# Substitutions in a minibinder against bacterial dTTP/UTP pyrophosphatase

The surface that this binder covers on bacterial dTTP/UTP pyrophosphatase centres on a helix with acidic side chains near one end and basic ones near the other. The loop leading into that helix offers exposed backbone groups, and neighbouring strands and another loop complete the site. The binder, a 66-residue miniprotein, meets this surface with its second and third helices and the loop between them.

Target sequence: MKLILASTSPRRREILGLLGLPFEVIDPEFEEMVSEQVSMIDEVLDFAAGKARSVAKKHPESIVIGSDTMISLDGEKIGKPGDIDDARRILRLLAGKIHRIFTSVVILDSVGGPGLQIVETVSVEMRGYTEEEINRYLSLNESLDKAGAYSIQGQGRKLIASIRGDYLAAVGMPLRPIADYLKSRGMSFDLDIDKLYADKVVLNWHDFG

Starting binder sequence: VSADFDLDEAIEILEREAKKGDNYAANLLQSLRYYDGMSPALAPYGDFLEERFERFKAIKAKEAAQ

Predicted structure:
């Protein structure tokens, strides 16, 4: 039984790696095209499923994990900025407000398990940071490849007042439901998931309480 | 998928709508094109895709009624 991560995200690779299980990383062949007709929950699941499926077709007898992350403010989808000016606009828009991060996991189990389809929602409260703070953050060049124009595990920590929900889901993908599924399929690993979530010692998780 | 789900017809519909610029159709088409030849072990994923196609049709029907 082979475990495959259908993602090139370094953060998702790092998060899954915490289990200590062997897995392959395969670049998914799925072009995400955001639609105004589809809810946040449905679309983030659809994108994760499409990624996982693009890999699963070529890898029989495998368990394939796909994931996707979308950000919403006041019901509106917030994507990656197109340029630095757009990143500035987004950071201004988020300032002093609570936005939500939706991270999906889809597991396609070609070995006969039921699979997994979940969405984790995380609330992120941004500080009322100033224009000078925005410009300083933009100079760090962390903004353009991230929805919402900031990086939680990077220097974007300085822009955040608080996080409510699964920190790992906010960074890349929720580890607990993945770990629970893989255990149900008979995989064994030494990681104590409850202790991991209690101790918060990975990445910059401890900075958020 | 249900026994009466016509995969070829669904693909034709989605191809037509994606060509018109419908992003939902384009996304769903990518998933449905790869469904053919999947292991029977992935039947739950087939059910997921059928449900999403039914939602797509409902959206298109609502748009036509406006």
């Amino acid at each position: 039984m082979k475990l495959i991560l259908a993602s090139t995200s370094p953060r998702r690779r790092e998060i899954l790696g915490l289990l200590g299980l062997p897995f392959e990383v395969i670049d998914p062949e799925f072009e995400e095209m955001v639609s105004e007709q589809v809810s946040m929950i449905d679309e983030v699941l659809d994108f994760a499923a499409g990624k996982a499926r693009s890999v699963a077709k070529k890898h029989p007898e495998s368990i394939v994990i796909g994931s996707d992350t979308m950000i919403s403010l006041d019901g509106e989808k917030i994507g990656k900025p197109g340029d630095i000016d757009d990143a500035r606009r987004i950071l201004r828009l988020l300032a002093g407000k609570i936005h939500r991060i939706f991270t999906s996991v889809v597991i396609l189990d070609s070995v006969g398990g039921p699979g997994l389809q979940i969405v984790e929602t995380v609330s992120v409260e941004m500080r009322g940071y100033t224009e000078e703070e925005i410009n300083r953050y933009l100079s760090l060049n962390e903004s353009l490849d991230k929805a919402g124009a900031y990086s939680i595990q990077g220097q974007g920590r300085k822009l955040i007042a608080s996080i409510r929900g699964d920190y790992l889901a906010a960074v890349g993908m929720p580890l607990r439901p993945i770990a629970d599924y893989l255990k149900s399929r008979g995989m064994s690993f030494d990681l104590d998931i409850d202790k991991l979530y209690a101790d918060k010692v990975v990445l910059n998780w401890h900075d958020f309480g | 998928v249900s026994a009466d789900f016509d995969l070829d017809e669904a693909i034709e519909i989605l191809e037509r709508e994606a060509k018109k610029g419908d992003n939902y159709a384009a996304n769903l088409l990518q998933s449905l094109r790869y469904y053919d030849g999947m292991s029977p072990a992935l039947a739950p994923y087939g059910d997921f895709l059928e449900e999403r196609f039914e939602r797509f049709k409902a959206i298109k029907a609502k748009e036509a009624a406006q």

Nothing here is measured in an experiment: the structures and all effects on binding are a model's predictions. Each variant is made from the running best, initially the starting design, and compared with it.

## Asn23Val

Replacing Asn23, in the binder's second helix, with valine gives a variant that ranks far worse. The asparagine rests against target Met33 and Ser35 and hydrogen-bonds to the backbone of target Val34. Valine's side chain cannot form such a bond, which may be why the model finds no reliable placement for the binder.

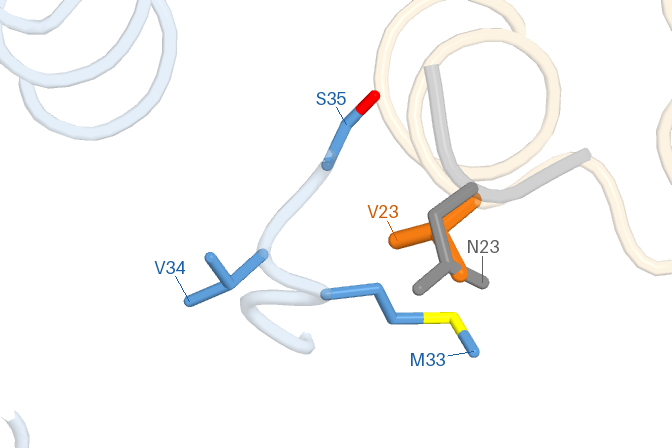
Asn23Val overlaid on the earlier pose, with the old side chain gray, the new one orange, and target Met33, Val34 and Ser35 blue. Only one of the repeated predictions is pictured each time, with dashes for its possible hydrogen bonds; the discussion ignores those that don't recur across predictions.

## Asn27Glu

One helical turn along, Asn27Glu also ranks far worse. Binder Asn27 lies among target Phe30, Met33 and Phe47 and hydrogen-bonds to the Met33 backbone. The variant's pose is uncertain, but a longer, negatively charged side chain plausibly suits these largely nonpolar surroundings poorly.

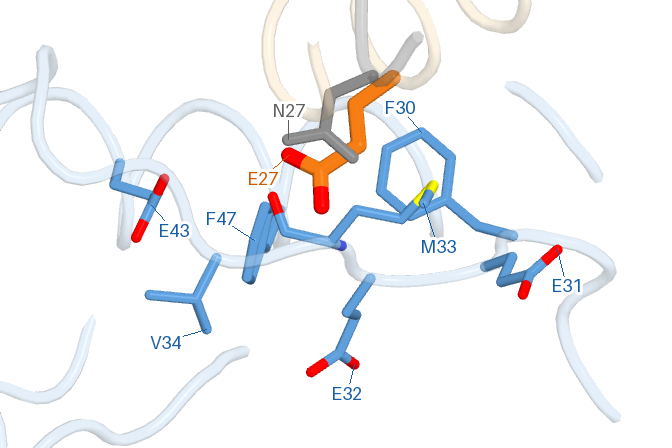
Asn27Glu overlaid on the earlier pose, near target Phe30, Met33 and Phe47.

## Gln30Ser

With serine in place of binder Gln30, the design ranks far worse. Glutamine reaches from the second helix to target Phe30 and Glu31, hydrogen-bonding to the latter's backbone. Serine is also polar but is probably too short to span that gap, and no dependable pose emerges.

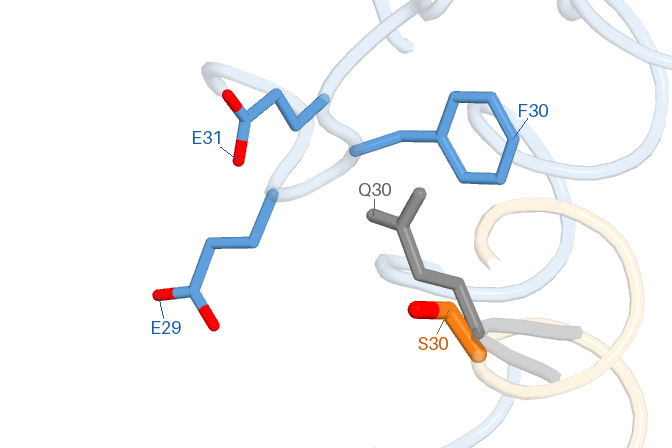
Gln30Ser overlaid on the earlier pose, beside target Glu29, Phe30 and Glu31.

## Ile59Phe

The Ile59Phe variant ranks far worse than the running best. Ile59, in the binder's third helix, touches the target loop at Gln37. A rigid aromatic ring may be too bulky here, although the variant docks too uncertainly to reveal any particular clash.

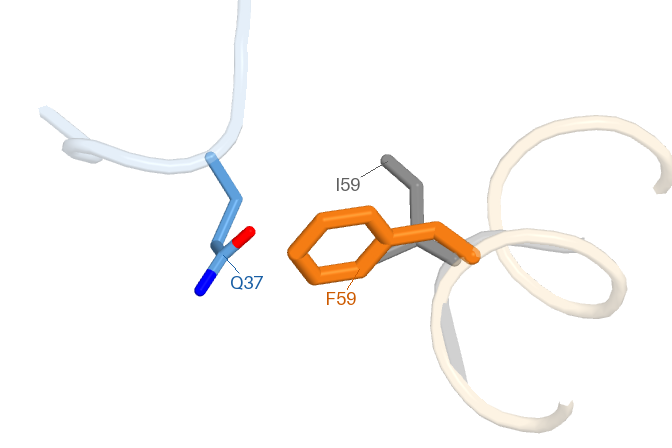
Ile59Phe overlaid on the earlier pose, next to target Gln37.

## Gln30Tyr

Tyrosine at binder position 30 ranks far worse, leaving the binding mode unresolved. Its ring could in principle stack against target Phe30, but its hydroxyl is unlikely to sit where the glutamine amide bonds to the backbone of target Glu31.

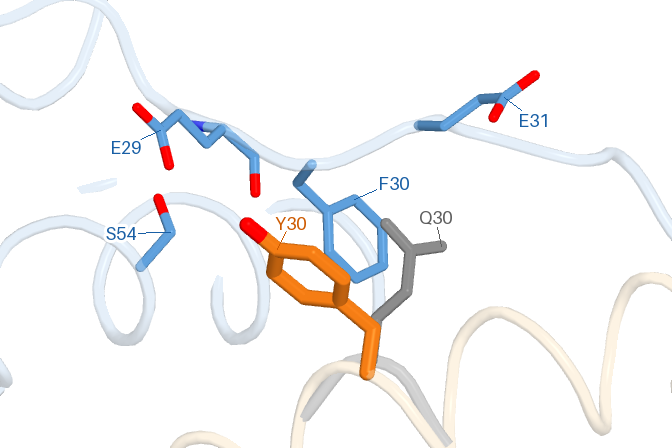
Gln30Tyr overlaid on the earlier pose, with target Glu29, Phe30, Glu31 and Ser54.

## Asn23Thr

Changing binder Asn23 to threonine produces a design that ranks far worse and has no trustworthy pose. Unlike valine, threonine has a hydrogen-bonding side chain, but both are short and branch close to the backbone. The bond to target Val34 therefore seems to need asparagine's reach and shape as well as its polarity.

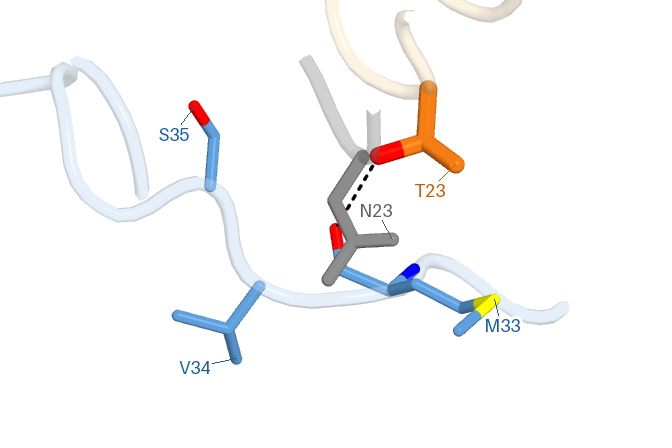
Asn23Thr beside target Met33, Val34 and Ser35.

## Met38Arg

Met38Arg, in the binder's connecting loop, ranks worse. Methionine lies against target Arg53, so the substitution would bring two positive charges together. Repulsion is a reasonable inference, though the variant's own contacts cannot be assigned with confidence.

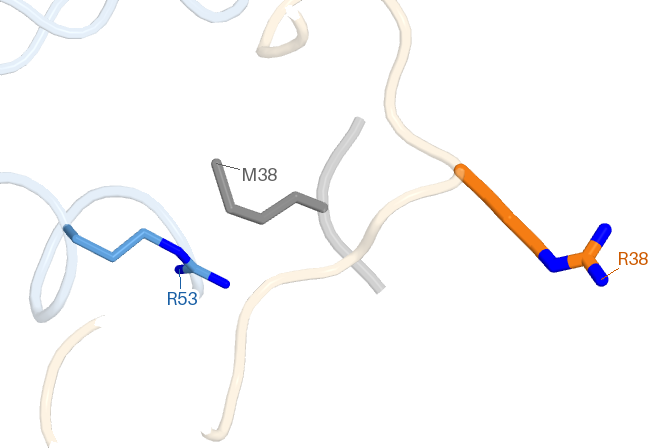
Met38Arg overlaid on the earlier pose, next to target Arg53.

## Gln30Trp

When binder Gln30 becomes tryptophan, the variant ranks far worse and lacks a convincing pose. One small side chain and two large ones have now fared alike at this position. Their shared defect is probably the loss of an amide positioned to meet the backbone of target Glu31. The starting design remains the running best.

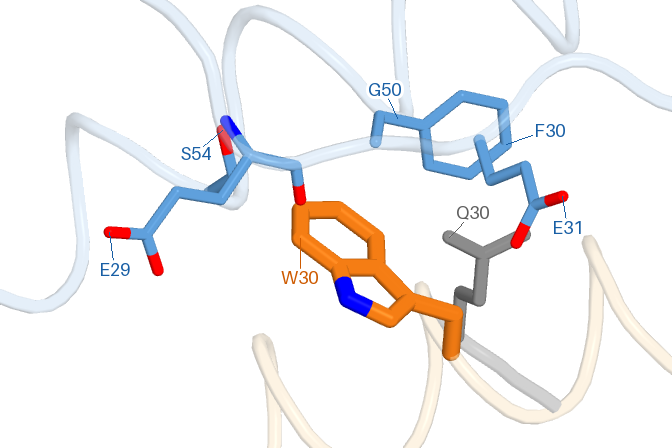
Gln30Trp overlaid on the earlier pose, near target Phe30, Glu31, Gly50 and Ser54.

## Ser31Asn

Substituting asparagine for Ser31, in the binder's second helix, gives a variant that ranks far better. Serine only grazes target Phe30, Gly50 and Arg53. Asparagine hydrogen-bonds to the backbone of target Asp46 and Gly50 and settles against Ala49, so its extra length and amide group appear to turn an underused position into an anchor on the target helix.

Nearby contacts also shift. A backbone hydrogen bond to target Arg53 passes from binder Tyr34 to binder Gln30, and binder Met38 gains contact with target Ala56 and Lys57. Ser31Asn is carried forward in the new running best.

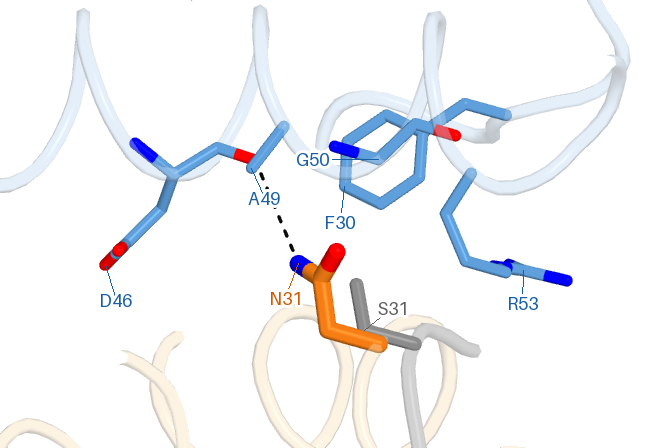
Ser31Asn with target Phe30, Asp46, Ala49, Gly50 and Arg53.

## Asn23Phe on the Ser31Asn design

Added to this running best, Asn23Phe ranks far worse. Phenylalanine might seem a good partner for target Met33, but it gives up the hydrogen bond to target Val34 and demands more room. The model cannot place the resulting binder reliably.

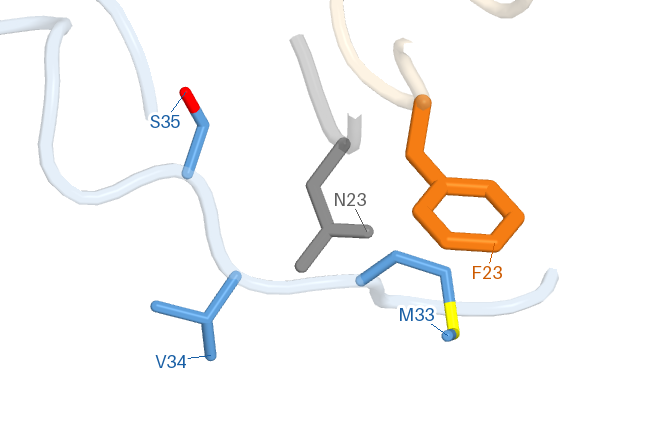
Asn23Phe beside target Met33, Val34 and Ser35.

## Ile59Leu

Leucine in place of binder Ile59 ranks better. Both side chains touch target Gln37, and they have the same size but different branching. Elsewhere in the third helix, binder Arg52 gains a hydrogen bond to the backbone of target Asp42 and loses its close packing against target Asp46, while keeping its salt bridges.

The local contact does not explain the gain. Leucine favors helices more than isoleucine does and avoids phenylalanine's bulk, so it may steady this segment. The running best now carries Ser31Asn+Ile59Leu.

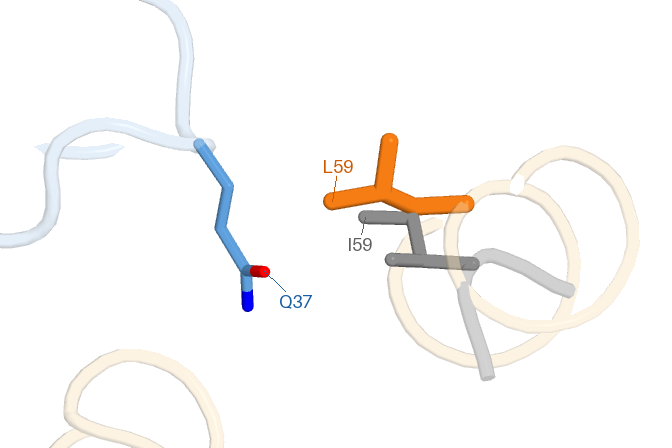
Ile59Leu next to target Gln37.

## Asn23Phe on the Ser31Asn+Ile59Leu design

Repeated in this background, Asn23Phe again ranks far worse, with no well-defined pose. Here binder Asn23 nestles against target Met33, Val34 and Ser35 and retains its backbone hydrogen bond. The results for valine, threonine and phenylalanine all suggest that this loop calls for a compact amide.

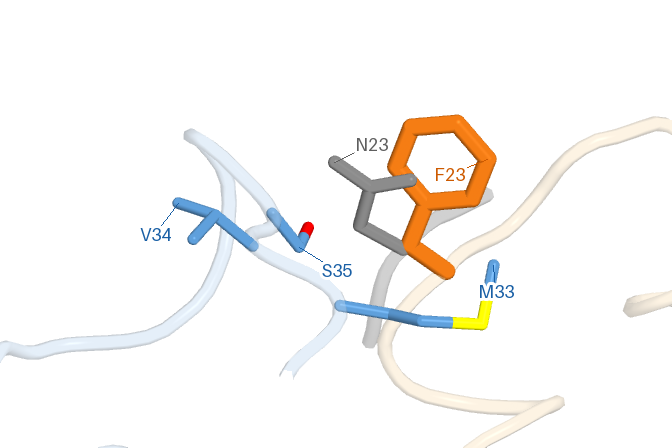
Asn23Phe with target Met33, Val34 and Ser35.

## Asp47Gly

Turning binder Asp47 into glycine makes the design rank far worse. Neither residue makes lasting contact with the target, yet the interface shifts. The binder loses contacts from Asn27 to target Phe30 and from Leu42 to target Asp109, along with the Gln30 backbone bond to target Arg53. Binder Asn31 now bonds to that arginine, and binder Tyr34 engages target Glu29.

The effect is presumably indirect. Glycine makes a backbone flexible and may loosen the third helix, which presents several interface side chains.

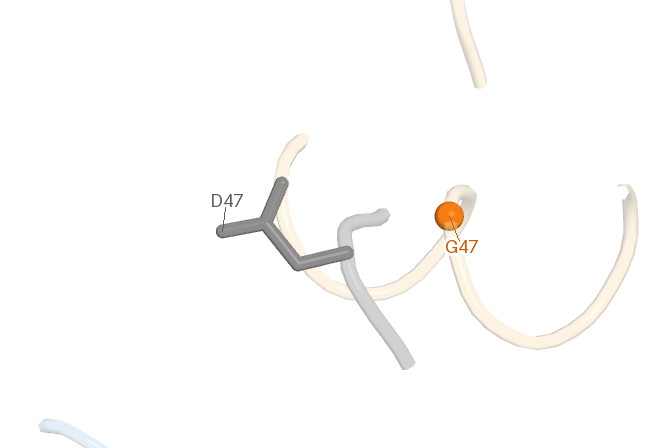
Asp47Gly, with no target residue near enough to be drawn.

## Tyr45Glu

The Tyr45Glu variant ranks far worse. The tyrosine, in the binder's third helix, lies across target Arg53 and Leu108. Glutamate keeps the Leu108 contact and hydrogen-bonds to target Gln117, but it does not pair with Arg53 despite their opposite charges.

Binder Met38 and Ala41 also lose touch with target Ala56 and Ser110, respectively, and binder Gln30 loses its bond to target Arg53. New contacts from binder Asn31 and Tyr34 evidently do not compensate, suggesting that the broad aromatic ring helps seat this region.

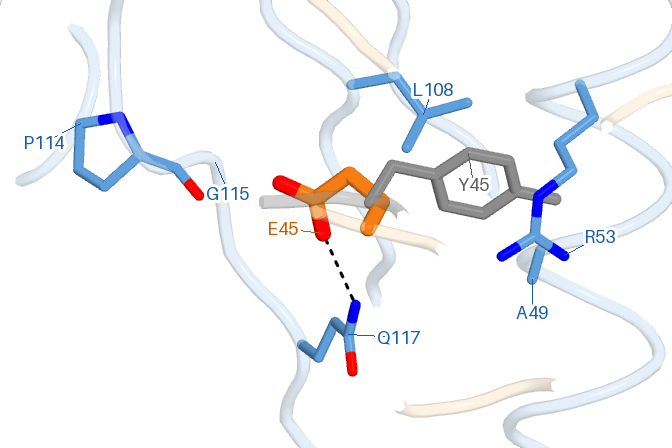
Tyr45Glu near target Ala49, Arg53, Leu108 and Gln117.

## Arg52Tyr

Exchanging binder Arg52 for tyrosine yields a variant that ranks far worse. Arginine forms salt bridges with target Asp42 and Asp46 and hydrogen-bonds to the Asp42 backbone. Neutral tyrosine cannot supply that charge pairing, a likely reason why the variant has no settled pose.

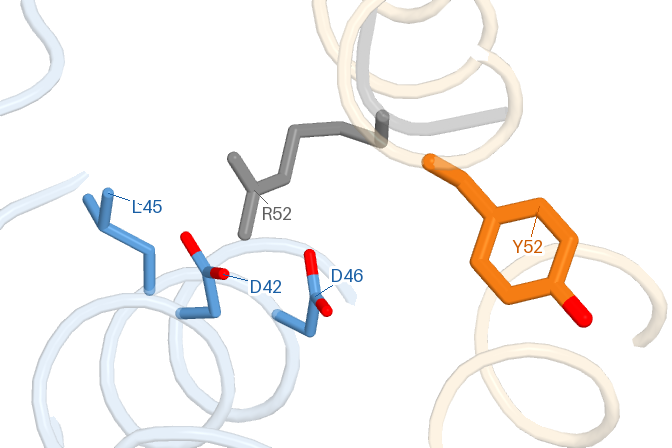
Arg52Tyr overlaid on the earlier pose, with target Asp42, Leu45 and Asp46.

## Ser31Asn+Ile59Leu

The best design overall carries Ser31Asn+Ile59Leu. It ranks far better than the starting design, and its interface is predicted with confidence.

Final binder sequence: VSADFDLDEAIEILEREAKKGDNYAANLLQNLRYYDGMSPALAPYGDFLEERFERFKALKAKEAAQ

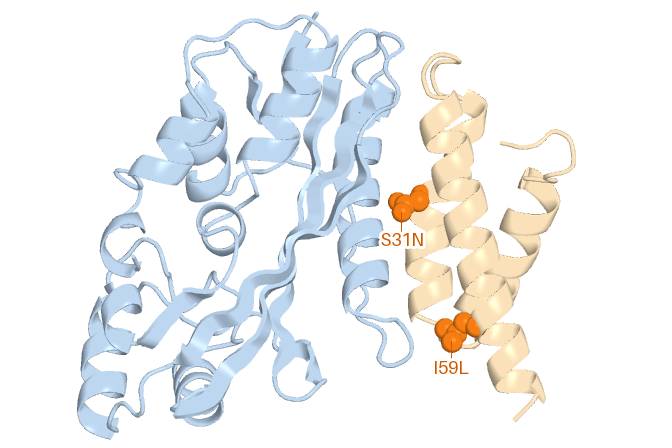
The whole final complex, with the target pale blue, the binder pale orange, and the Ser31Asn and Ile59Leu side chains as orange spheres.

The predictions favor a row of amides on the binder's second helix, each bonding to target backbone: Asn23 to Val34, Asn27 to Met33, Gln30 to Glu31, and Asn31 to Asp46 and Gly50. Around target Arg53, they favor uncharged packing groups, methionine at binder position 38 and tyrosine at 45. The target's acidic Asp42 and Asp46 are matched by binder Arg52, supported at Asp42 by binder Arg55, which no variant tests. Beside target Gln37, leucine is the preferred residue of those tried at binder position 59.

For predicted binding, the changes to avoid are replacing the amides at binder positions 23, 27 and 30, adding positive charge at 38 or negative charge at 45, removing the charge at 52, and placing an aromatic ring at 59. Glycine at binder position 47 is also disfavored, even though that part of the helix makes no steady contact with the target.